Side-chain changes in a nanobody modelled against a CesT family protein

The target is a protein of the Tir chaperone (CesT) family from Succinivibrio dextrinosolvens. Its site spans several strands and nearby loops, with acidic residues lying beside hydrophobic ones. All structures here are predictions, and every verdict on binding is computed from them, not measured.

Target sequence: MNEQELVEAFGKRIGLPGLSLGDEQCCAVTFDQDEVIIDHENNHLFLFSELGSASGHEKLYTTMLEANHLGQSSGFGSIGLDPERGCFTLTRVLVGPYDLKLFTEQVSLFVKNVRYWKRYLTEN

Starting nanobody (VHH) sequence: QVQLVETGGGLVQPGGSLRLSCTASGFTLNSPYATWYRQAPGKQRELVAVIRSYTGRTNYTDSVRGRFTISRDNTKNMVYLQMNSLKPEDTAVYYCNVGRNTSWGQGTQVTVSS

The predicted pose of the binder on its target:
Amino acid sequence: MNEQELVEAFGKRIGLPGLSLGDEQCCAVTFDQDEVIIDHENNHLFLFSELGSASGHEKLYTTMLEANHLGQSSGFGSIGLDPERGCFTLTRVLVGPYDLKLFTEQVSLFVKNVRYWKRYLTEN
Amino acid sequence: QVQLVETGGGLVQPGGSLRLSCTASGFTLNSPYATWYRQAPGKQRELVAVIRSYTGRTNYTDSVRGRFTISRDNTKNMVYLQMNSLKPEDTAVYYCNVGRNTSWGQGTQVTVSS
Repeated sequence: MNEQELVEAFGKRIGLPGLSLGDEQCCAVTFDQDEVIIDHENNHLFLFSELGSASGHEKLYTTMLEANHLGQSSGFGSIGLDPERGCFTLTRVLVGPYDLKLFTEQVSLFVKNVRYWKRYLTEN
Repeated sequence: QVQLVETGGGLVQPGGSLRLSCTASGFTLNSPYATWYRQAPGKQRELVAVIRSYTGRTNYTDSVRGRFTISRDNTKNMVYLQMNSLKPEDTAVYYCNVGRNTSWGQGTQVTVSS
């Protein structure tokens, strides 16, 4: 199953039958209030989401680095800082071969971590 | 709501250059990508170039690869299309867009004619 086929099958599984990478090789899915970008490049799929403003949160940089340690507090993704937008981000890189059930689980974990860190930024 | 304004079109001879600009308002910084499309009379709108928001990587349709360059300036919320070595078949109205936004600007006319 290639990346295009995977994203289309995923869309059907979650009730979004029109979901596709398209010619742009990129799409977005919203889970309640959390947008996840799915981006395809060089045989990799990227999951990406903004977590919130980093302004006034410089004291949290060490916390974010510790969350990235071994990937276990980032859902095996990377918490980053977008210098142009001034926000924290979460990114997960996936490689094939792809399995729809596993991909669905990986997206679920990614969204769970997006929600956790968005709340963390609001509360801290 | 995203509002798109395309500028920089005009009449140019074959082999010439133009730089198109796109201003997006209504906050587009979190869009996953920015694009240029074009539409010639009687044809469907086709993708010309795409730039990904978080990696900056670009893709082009084959007919423009090596001649056109898409770029963006997030501080000015601008997207550009540098078009070099223009050919008559590049004649079209050019549109920019961001992500899956369904609203289009008026476009900017590019005419390549000897």

Residues are numbered sequentially along each chain, not by an antibody scheme. In the starting model, the binder's CDR1 lies against target Cys26 and Ile37, CDR2 faces Asp39, Glu41 and Phe48, and CDR3 reaches the backbone of Ser20 and Cys26. Each mutant is made from, and compared with, the best design so far, called the baseline.

With L29F, P32Y and G99N, predicted affinity rises. In CDR1, Phe29 keeps the backbone hydrogen bond to target Arg85 but loses the leucine's packing there, while Tyr32 covers Glu35 as well as the Ile37 that proline touched. In CDR3, Asn99 hydrogen-bonds to Glu35, where glycine had no steady contact. Binder Tyr33 also gains target Cys27, and binder Arg100 forms a salt bridge with Glu24. The credit cannot be divided among the changes, and all three enter the baseline.

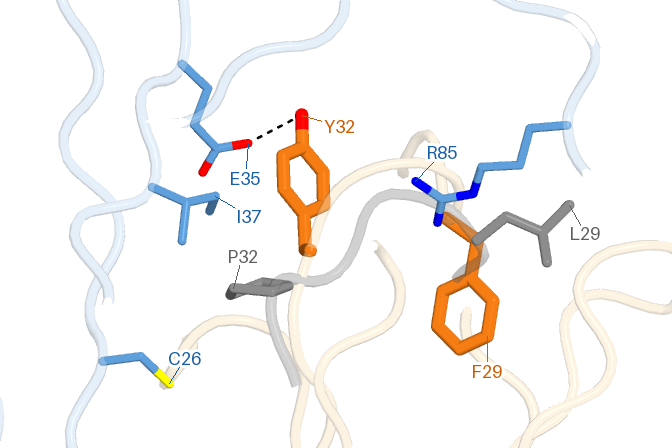
P32Y and L29F with target Cys26, Glu35, Ile37 and Arg85; in close-ups, old side chains are gray, new ones orange and target residues blue. Dashes in these pictures mark polar contacts in a single prediction; the discussion ignores those that don't recur across predictions.

Y32I is disfavored by the calculation. Isoleucine still packs on target Ile37 but misses Glu35, and the neighboring binder Tyr33 loses Cys27. The longer aromatic side chain probably spans this surface better, and Tyr32 stays.

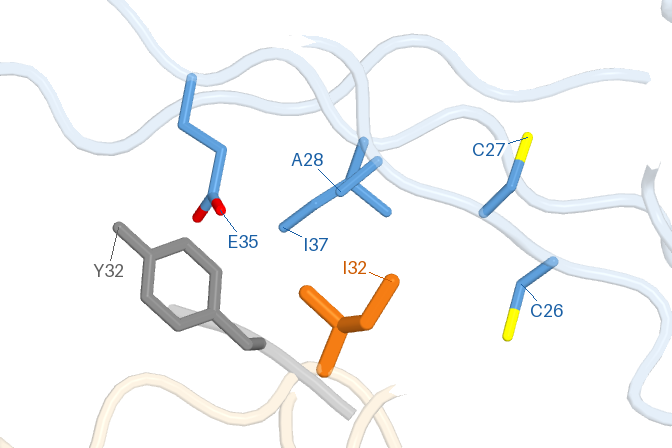
Y32I with target Cys26, Cys27, Ala28, Glu35 and Ile37.

The N99L mutant is less likely to bind, by the model, and cannot be placed reliably on the target. Leucine is close to asparagine in size but has no amide to donate a hydrogen bond to target Glu35, which suggests that polarity matters here.

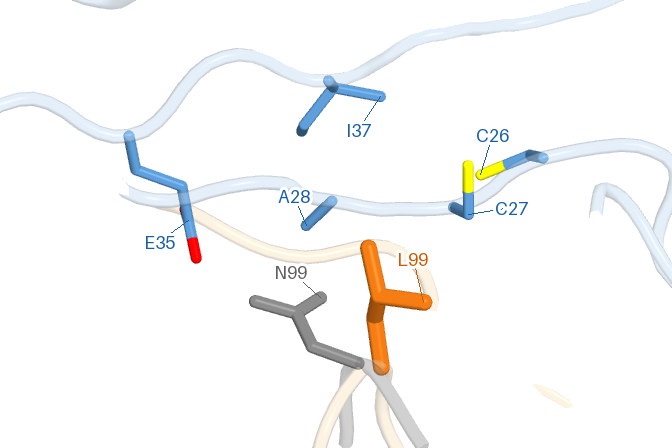
N99L with target Cys26, Cys27, Ala28, Glu35 and Ile37.

Predicted affinity falls sharply with R52Y, and the pose becomes uncertain. In the baseline, this CDR2 arginine forms a salt bridge with target Asp39 and hydrogen-bonds to the backbone of Glu24 and Gln25. A rigid, neutral tyrosine is unlikely to reach the same partners.

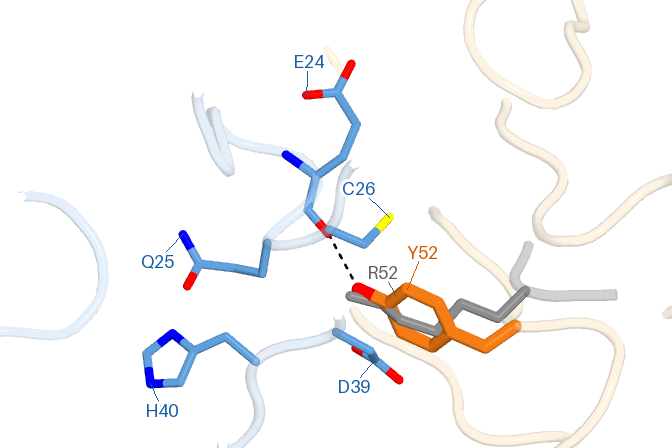
R52Y with target Glu24, Gln25, Cys26, Asp39 and His40.

Together, S31N, R52N and Y54P leave predicted affinity about level. Ser31 only grazed target Arg85, whereas Asn31 packs on Glu50. Asn52 trades the salt bridge for a hydrogen bond to Asp39 and gives up the backbone bonds. Pro54 keeps only Phe48 of the tyrosine's partners, and binder Tyr32 loses Ile37. The contacts do not readily explain the tie, but it suggests that Arg52 and Tyr54 are replaceable in some combinations. The baseline is kept.

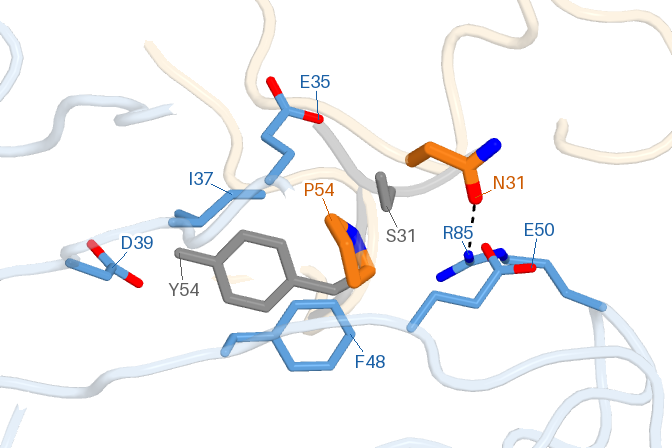
S31N and Y54P with target Glu35, Ile37, Asp39, Phe48, Glu50 and Arg85.

The F29Q and R100T mutant is inferior by the score. Gln29 loses the backbone bond to target Arg85 and only brushes Glu35. Arg100 had bonded to the backbone of Ser20, Leu21 and Cys26 and paired with Glu24, whereas the short threonine just reaches Ala28. Binder Tyr32 also leaves Glu35, though framework Asn74 gains a hydrogen bond to Glu84. Losing the arginine is the likelier cost, but it is not isolated.

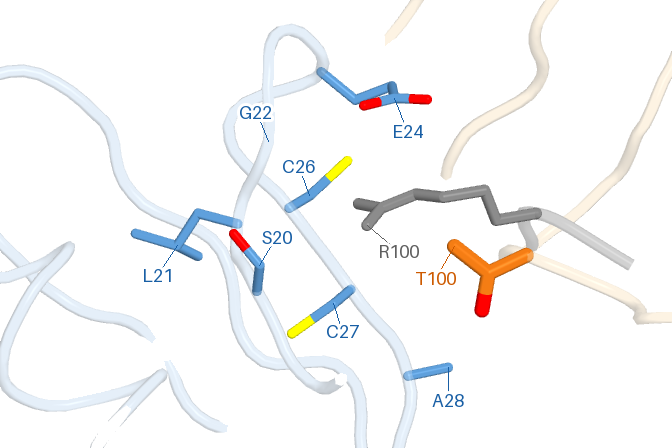
R100T with target Ser20, Leu21, Gly22, Glu24, Cys26, Cys27 and Ala28.

Combining N30D, Y33H and R100S is strongly disfavored by the calculation, which finds no dependable pose. Binder Asn30 lay at the edge of target Glu50 and Arg85, Tyr33 packed on Cys26 and Cys27, and Arg100 held the loop around Glu24. Adding an acid and removing a base may both be costly against so acidic a site.

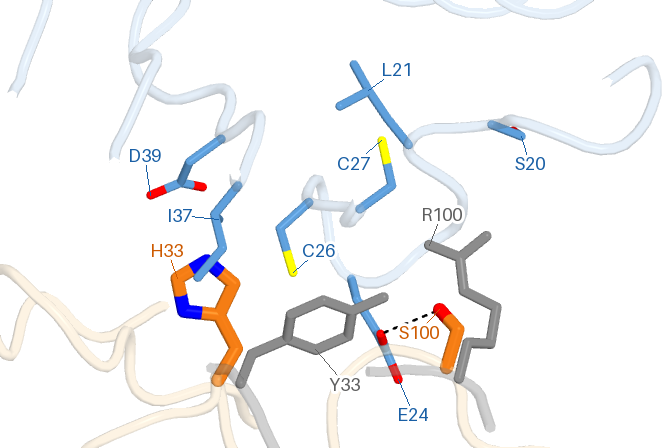
R100S and Y33H with target Ser20, Leu21, Glu24, Cys26, Cys27, Ile37 and Asp39.

Y33K, R52M and R57N make binding much less likely, by the model, and no reliable complex emerges. Lysine puts a charge where the ring met the target cysteines, and the CDR2 changes remove the salt bridges from Arg52 to target Asp39 and from Arg57 to Glu41. Any of these could contribute.

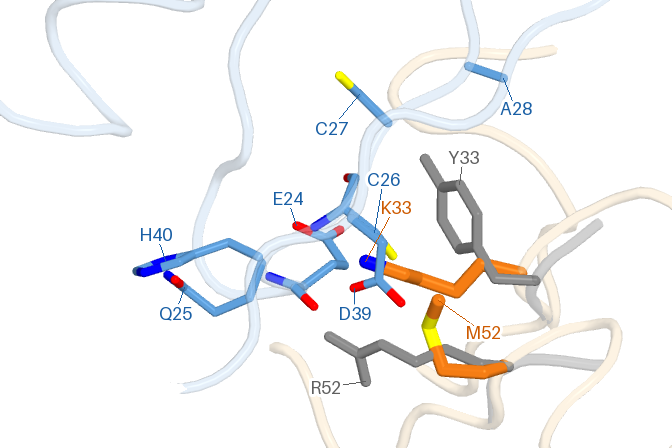
Y33K and R52M, with the mutant laid onto the earlier design's pose, beside target Glu24, Gln25, Cys26, Cys27, Ala28, Asp39 and His40.

For F29M, the score is essentially unchanged. Methionine makes no lasting target contact, so the backbone bond from position 29 to target Arg85 appears to be worth little. Phe29 remains in the baseline.

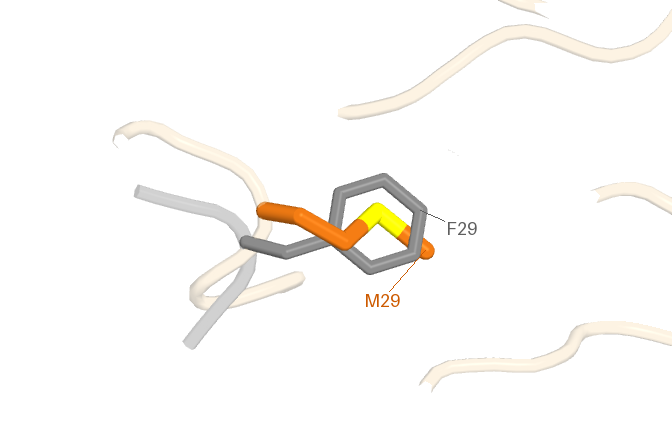
F29M, with no target residue close enough to be drawn.

Y54I lowers predicted affinity. The CDR2 tyrosine packed on target Ile37, Asp39 and Phe48 and hydrogen-bonded to Asp39. Isoleucine picks up Phe46 but loses Ile37 and the hydrogen bond, and binder Tyr32 slips off Glu35. New hydrogen bonds from binder Asn30 to Glu35 and from Asn74 to Glu84 apparently do not compensate.

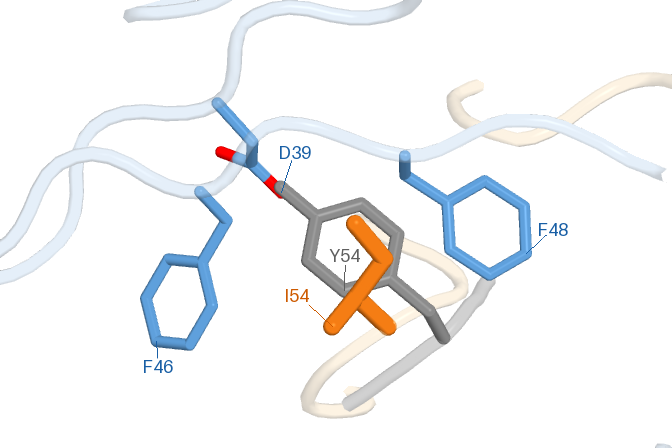
Y54I, with the old binder laid onto the new pose, beside target Asp39, Phe46 and Phe48.

The mutant carrying Y32W, Y33N and R52M is far inferior by the score, and its placement is unresolved. It enlarges the ring over target Glu35 and Ile37, puts a small polar group by Cys26 and Cys27, and removes the charge facing Asp39. Tryptophan at position 32 therefore cannot be judged separately.

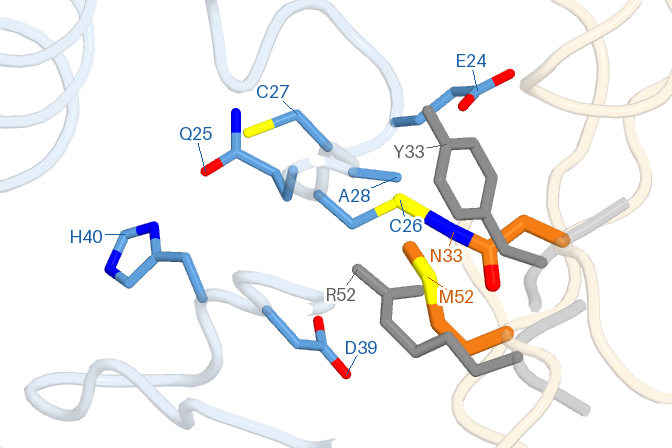
R52M and Y33N with target Glu24, Gln25, Cys26, Cys27, Ala28, Asp39 and His40.

With Y54Q, predicted affinity falls steeply and the model settles on no trustworthy pose. Glutamine could in principle hydrogen-bond to target Asp39, but it offers little hydrophobic surface to Ile37 and Phe48. Since it fares worse than isoleucine, nonpolar packing seems important here.

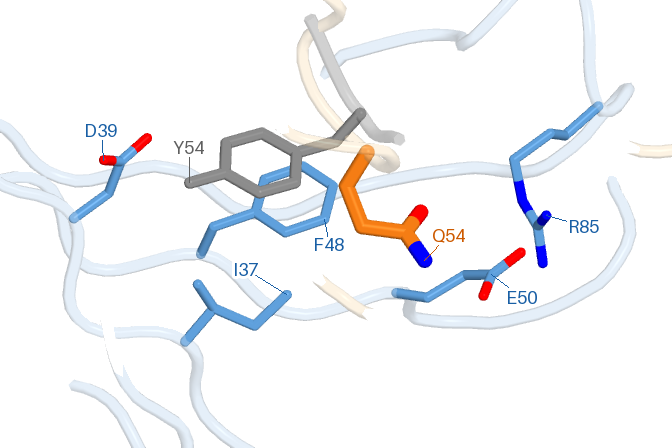
Y54Q with target Ile37, Asp39, Phe48, Glu50 and Arg85.

The calculation heavily disfavors N99I with R100Y, leaving the pose in doubt. CDR3 gives up both the amide that bonded to target Glu35 and the arginine that engaged Glu24 and the nearby backbone. Isoleucine and tyrosine probably suit these polar partners poorly.

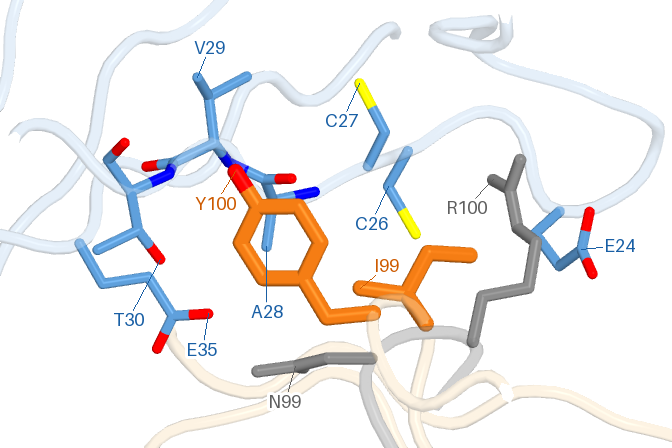
R100Y and N99I, with the mutant laid onto the earlier design's pose, beside target Glu24, Cys26, Cys27, Ala28, Val29, Thr30 and Glu35.

The S31A and Y33I mutant is superior by the score. Ala31, like serine, makes only glancing contact with target Arg85. Ile33 keeps Cys26 and Cys27 and adds Ile37, while binder Tyr54 gains Phe46. A compact, branched hydrophobe may fit this patch better than a ring, although neither change is tested alone. Both pass into the baseline.

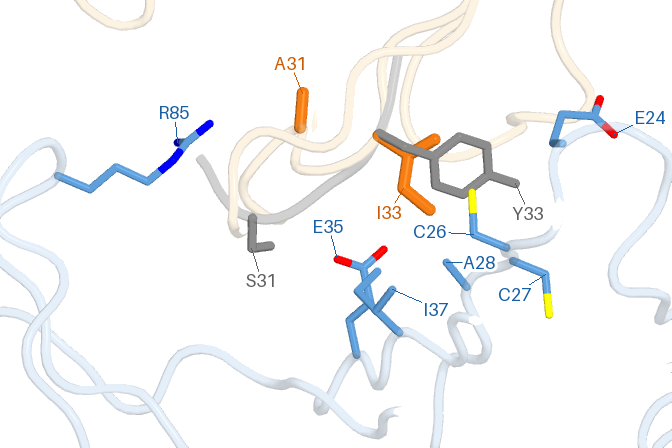
Y33I and S31A with target Glu24, Cys26, Cys27, Ala28, Glu35, Ile37 and Arg85.

R57F with R100L is much less likely to bind, by the model, and yields no credible pose. Hydrophobic side chains replace the salt bridges to target Glu41 and Glu24, and leucine cannot make the arginine's hydrogen bonds to the target backbone. Acidic groups left without partners are a plausible cause.

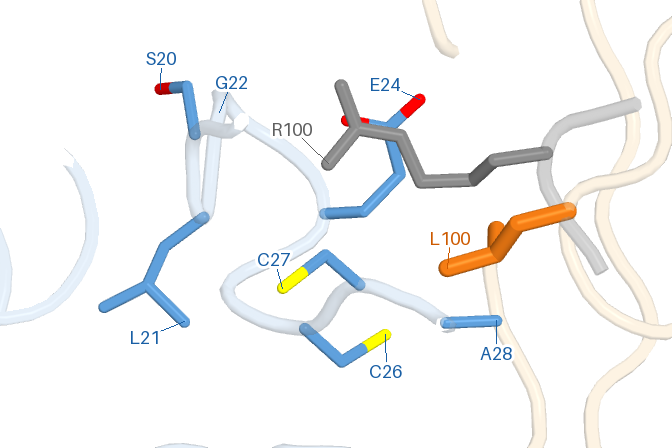
R100L with target Ser20, Leu21, Gly22, Glu24, Cys26, Cys27 and Ala28.

S53H and Y54V bring a large fall in predicted affinity. In CDR2, His53 packs on target Phe48 and Arg85 in place of the serine's hydrogen bond to Arg85. Val54 keeps the tyrosine's packing partners but not its bond to Asp39. Binder Tyr32 shifts from Phe48 and Glu50 toward Cys26, Cys27 and Ala28, and Ile33 loses Cys27, so a disturbed CDR1 may share the blame.

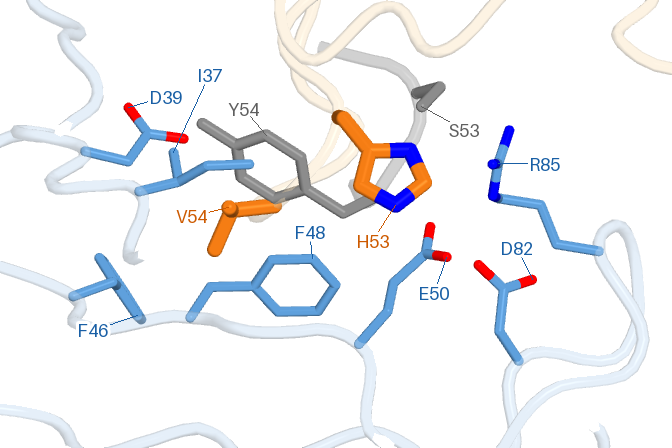
Y54V and S53H with target Ile37, Asp39, Phe46, Phe48, Glu50, Asp82 and Arg85.

T58I is favored by the calculation and is carried forward. Neither residue at this CDR2 position steadily touches the target, so the effect is presumably indirect. The adjacent Arg57 gains a salt bridge with target Asp39, and framework Arg72 no longer sits near the like-charged Arg85, although binder Ser53 loses its hydrogen bond to that residue.

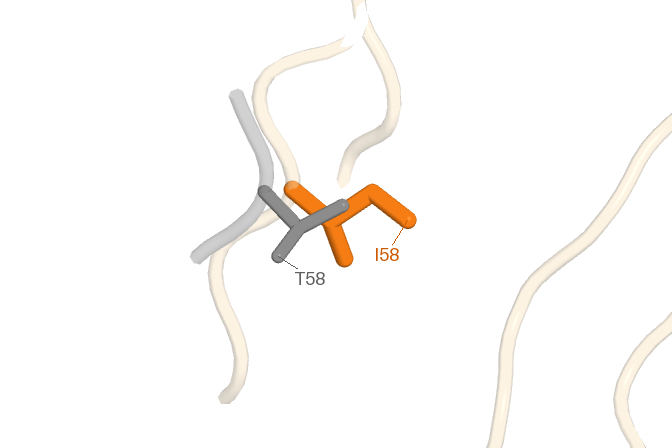
T58I, with no target residue close enough to be drawn.

On making N99Y, predicted affinity falls a long way. Tyrosine packs on target Cys27 and Ala28 and bonds to the Ala28 backbone, but abandons Glu35. Binder Ile33 loses Cys27, framework Tyr37 its packing on Glu24, and Arg100 its bond to the Ser20 backbone. New contacts from binder Ala31 and Tyr32 to Arg85, and from Arg52 to Asp39, do not make up for this. The ring probably displaces its neighbors, and Asn99 stays.

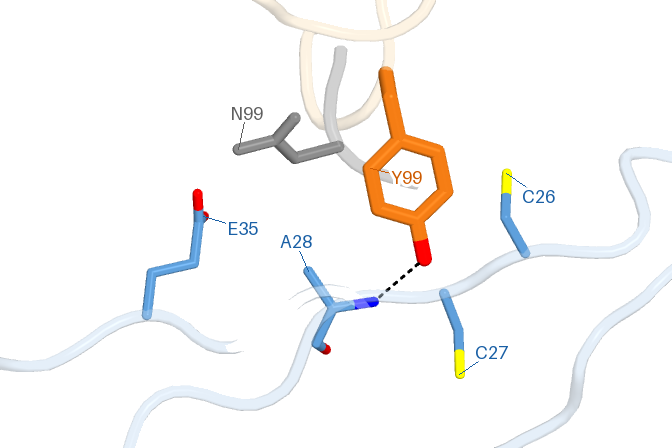
N99Y with target Cys26, Cys27, Ala28 and Glu35.

The best design overall carries L29F, S31A, P32Y, Y33I, T58I and G99N. It is far superior to the start by the score, and its interface is predicted with confidence.

Final nanobody sequence: QVQLVETGGGLVQPGGSLRLSCTASGFTFNAYIATWYRQAPGKQRELVAVIRSYTGRINYTDSVRGRFTISRDNTKNMVYLQMNSLKPEDTAVYYCNVNRNTSWGQGTQVTVSS

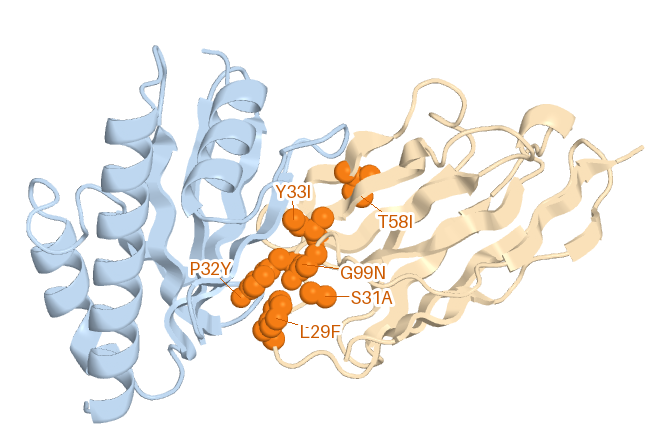
The whole final complex, with the target pale blue, the binder pale orange and side chains that differ from the start as orange spheres.

Against this target, the predictions favor a hydrophobic center bordered by hydrogen-bond donors and positive charges. In the center, binder position 33 does best as isoleucine against target Cys26, Cys27 and Ile37. Tyrosines at 32 and 54 cover Ile37 and Phe48 while bonding to Glu50 and Asp39, respectively. Around them, binder Arg52 and Arg57 meet Asp39, with Arg57 also reaching Glu41, and Arg100 engages Glu24 and the nearby backbone. The evidence for Arg57 and Arg100 comes only from combined changes. Position 99 favors asparagine, a small donor for Glu35. Framework Tyr37 and Leu47 add contacts around Asp23 and Glu24 but are not varied. Position 29 tolerates another hydrophobe, and isoleucine at 58 helps without direct contact. The predictions argue against bulky or purely nonpolar residues at 99, against swapping either tyrosine alone for a smaller side chain, and against removing the arginines, apart from one combination that ties with asparagine at 52.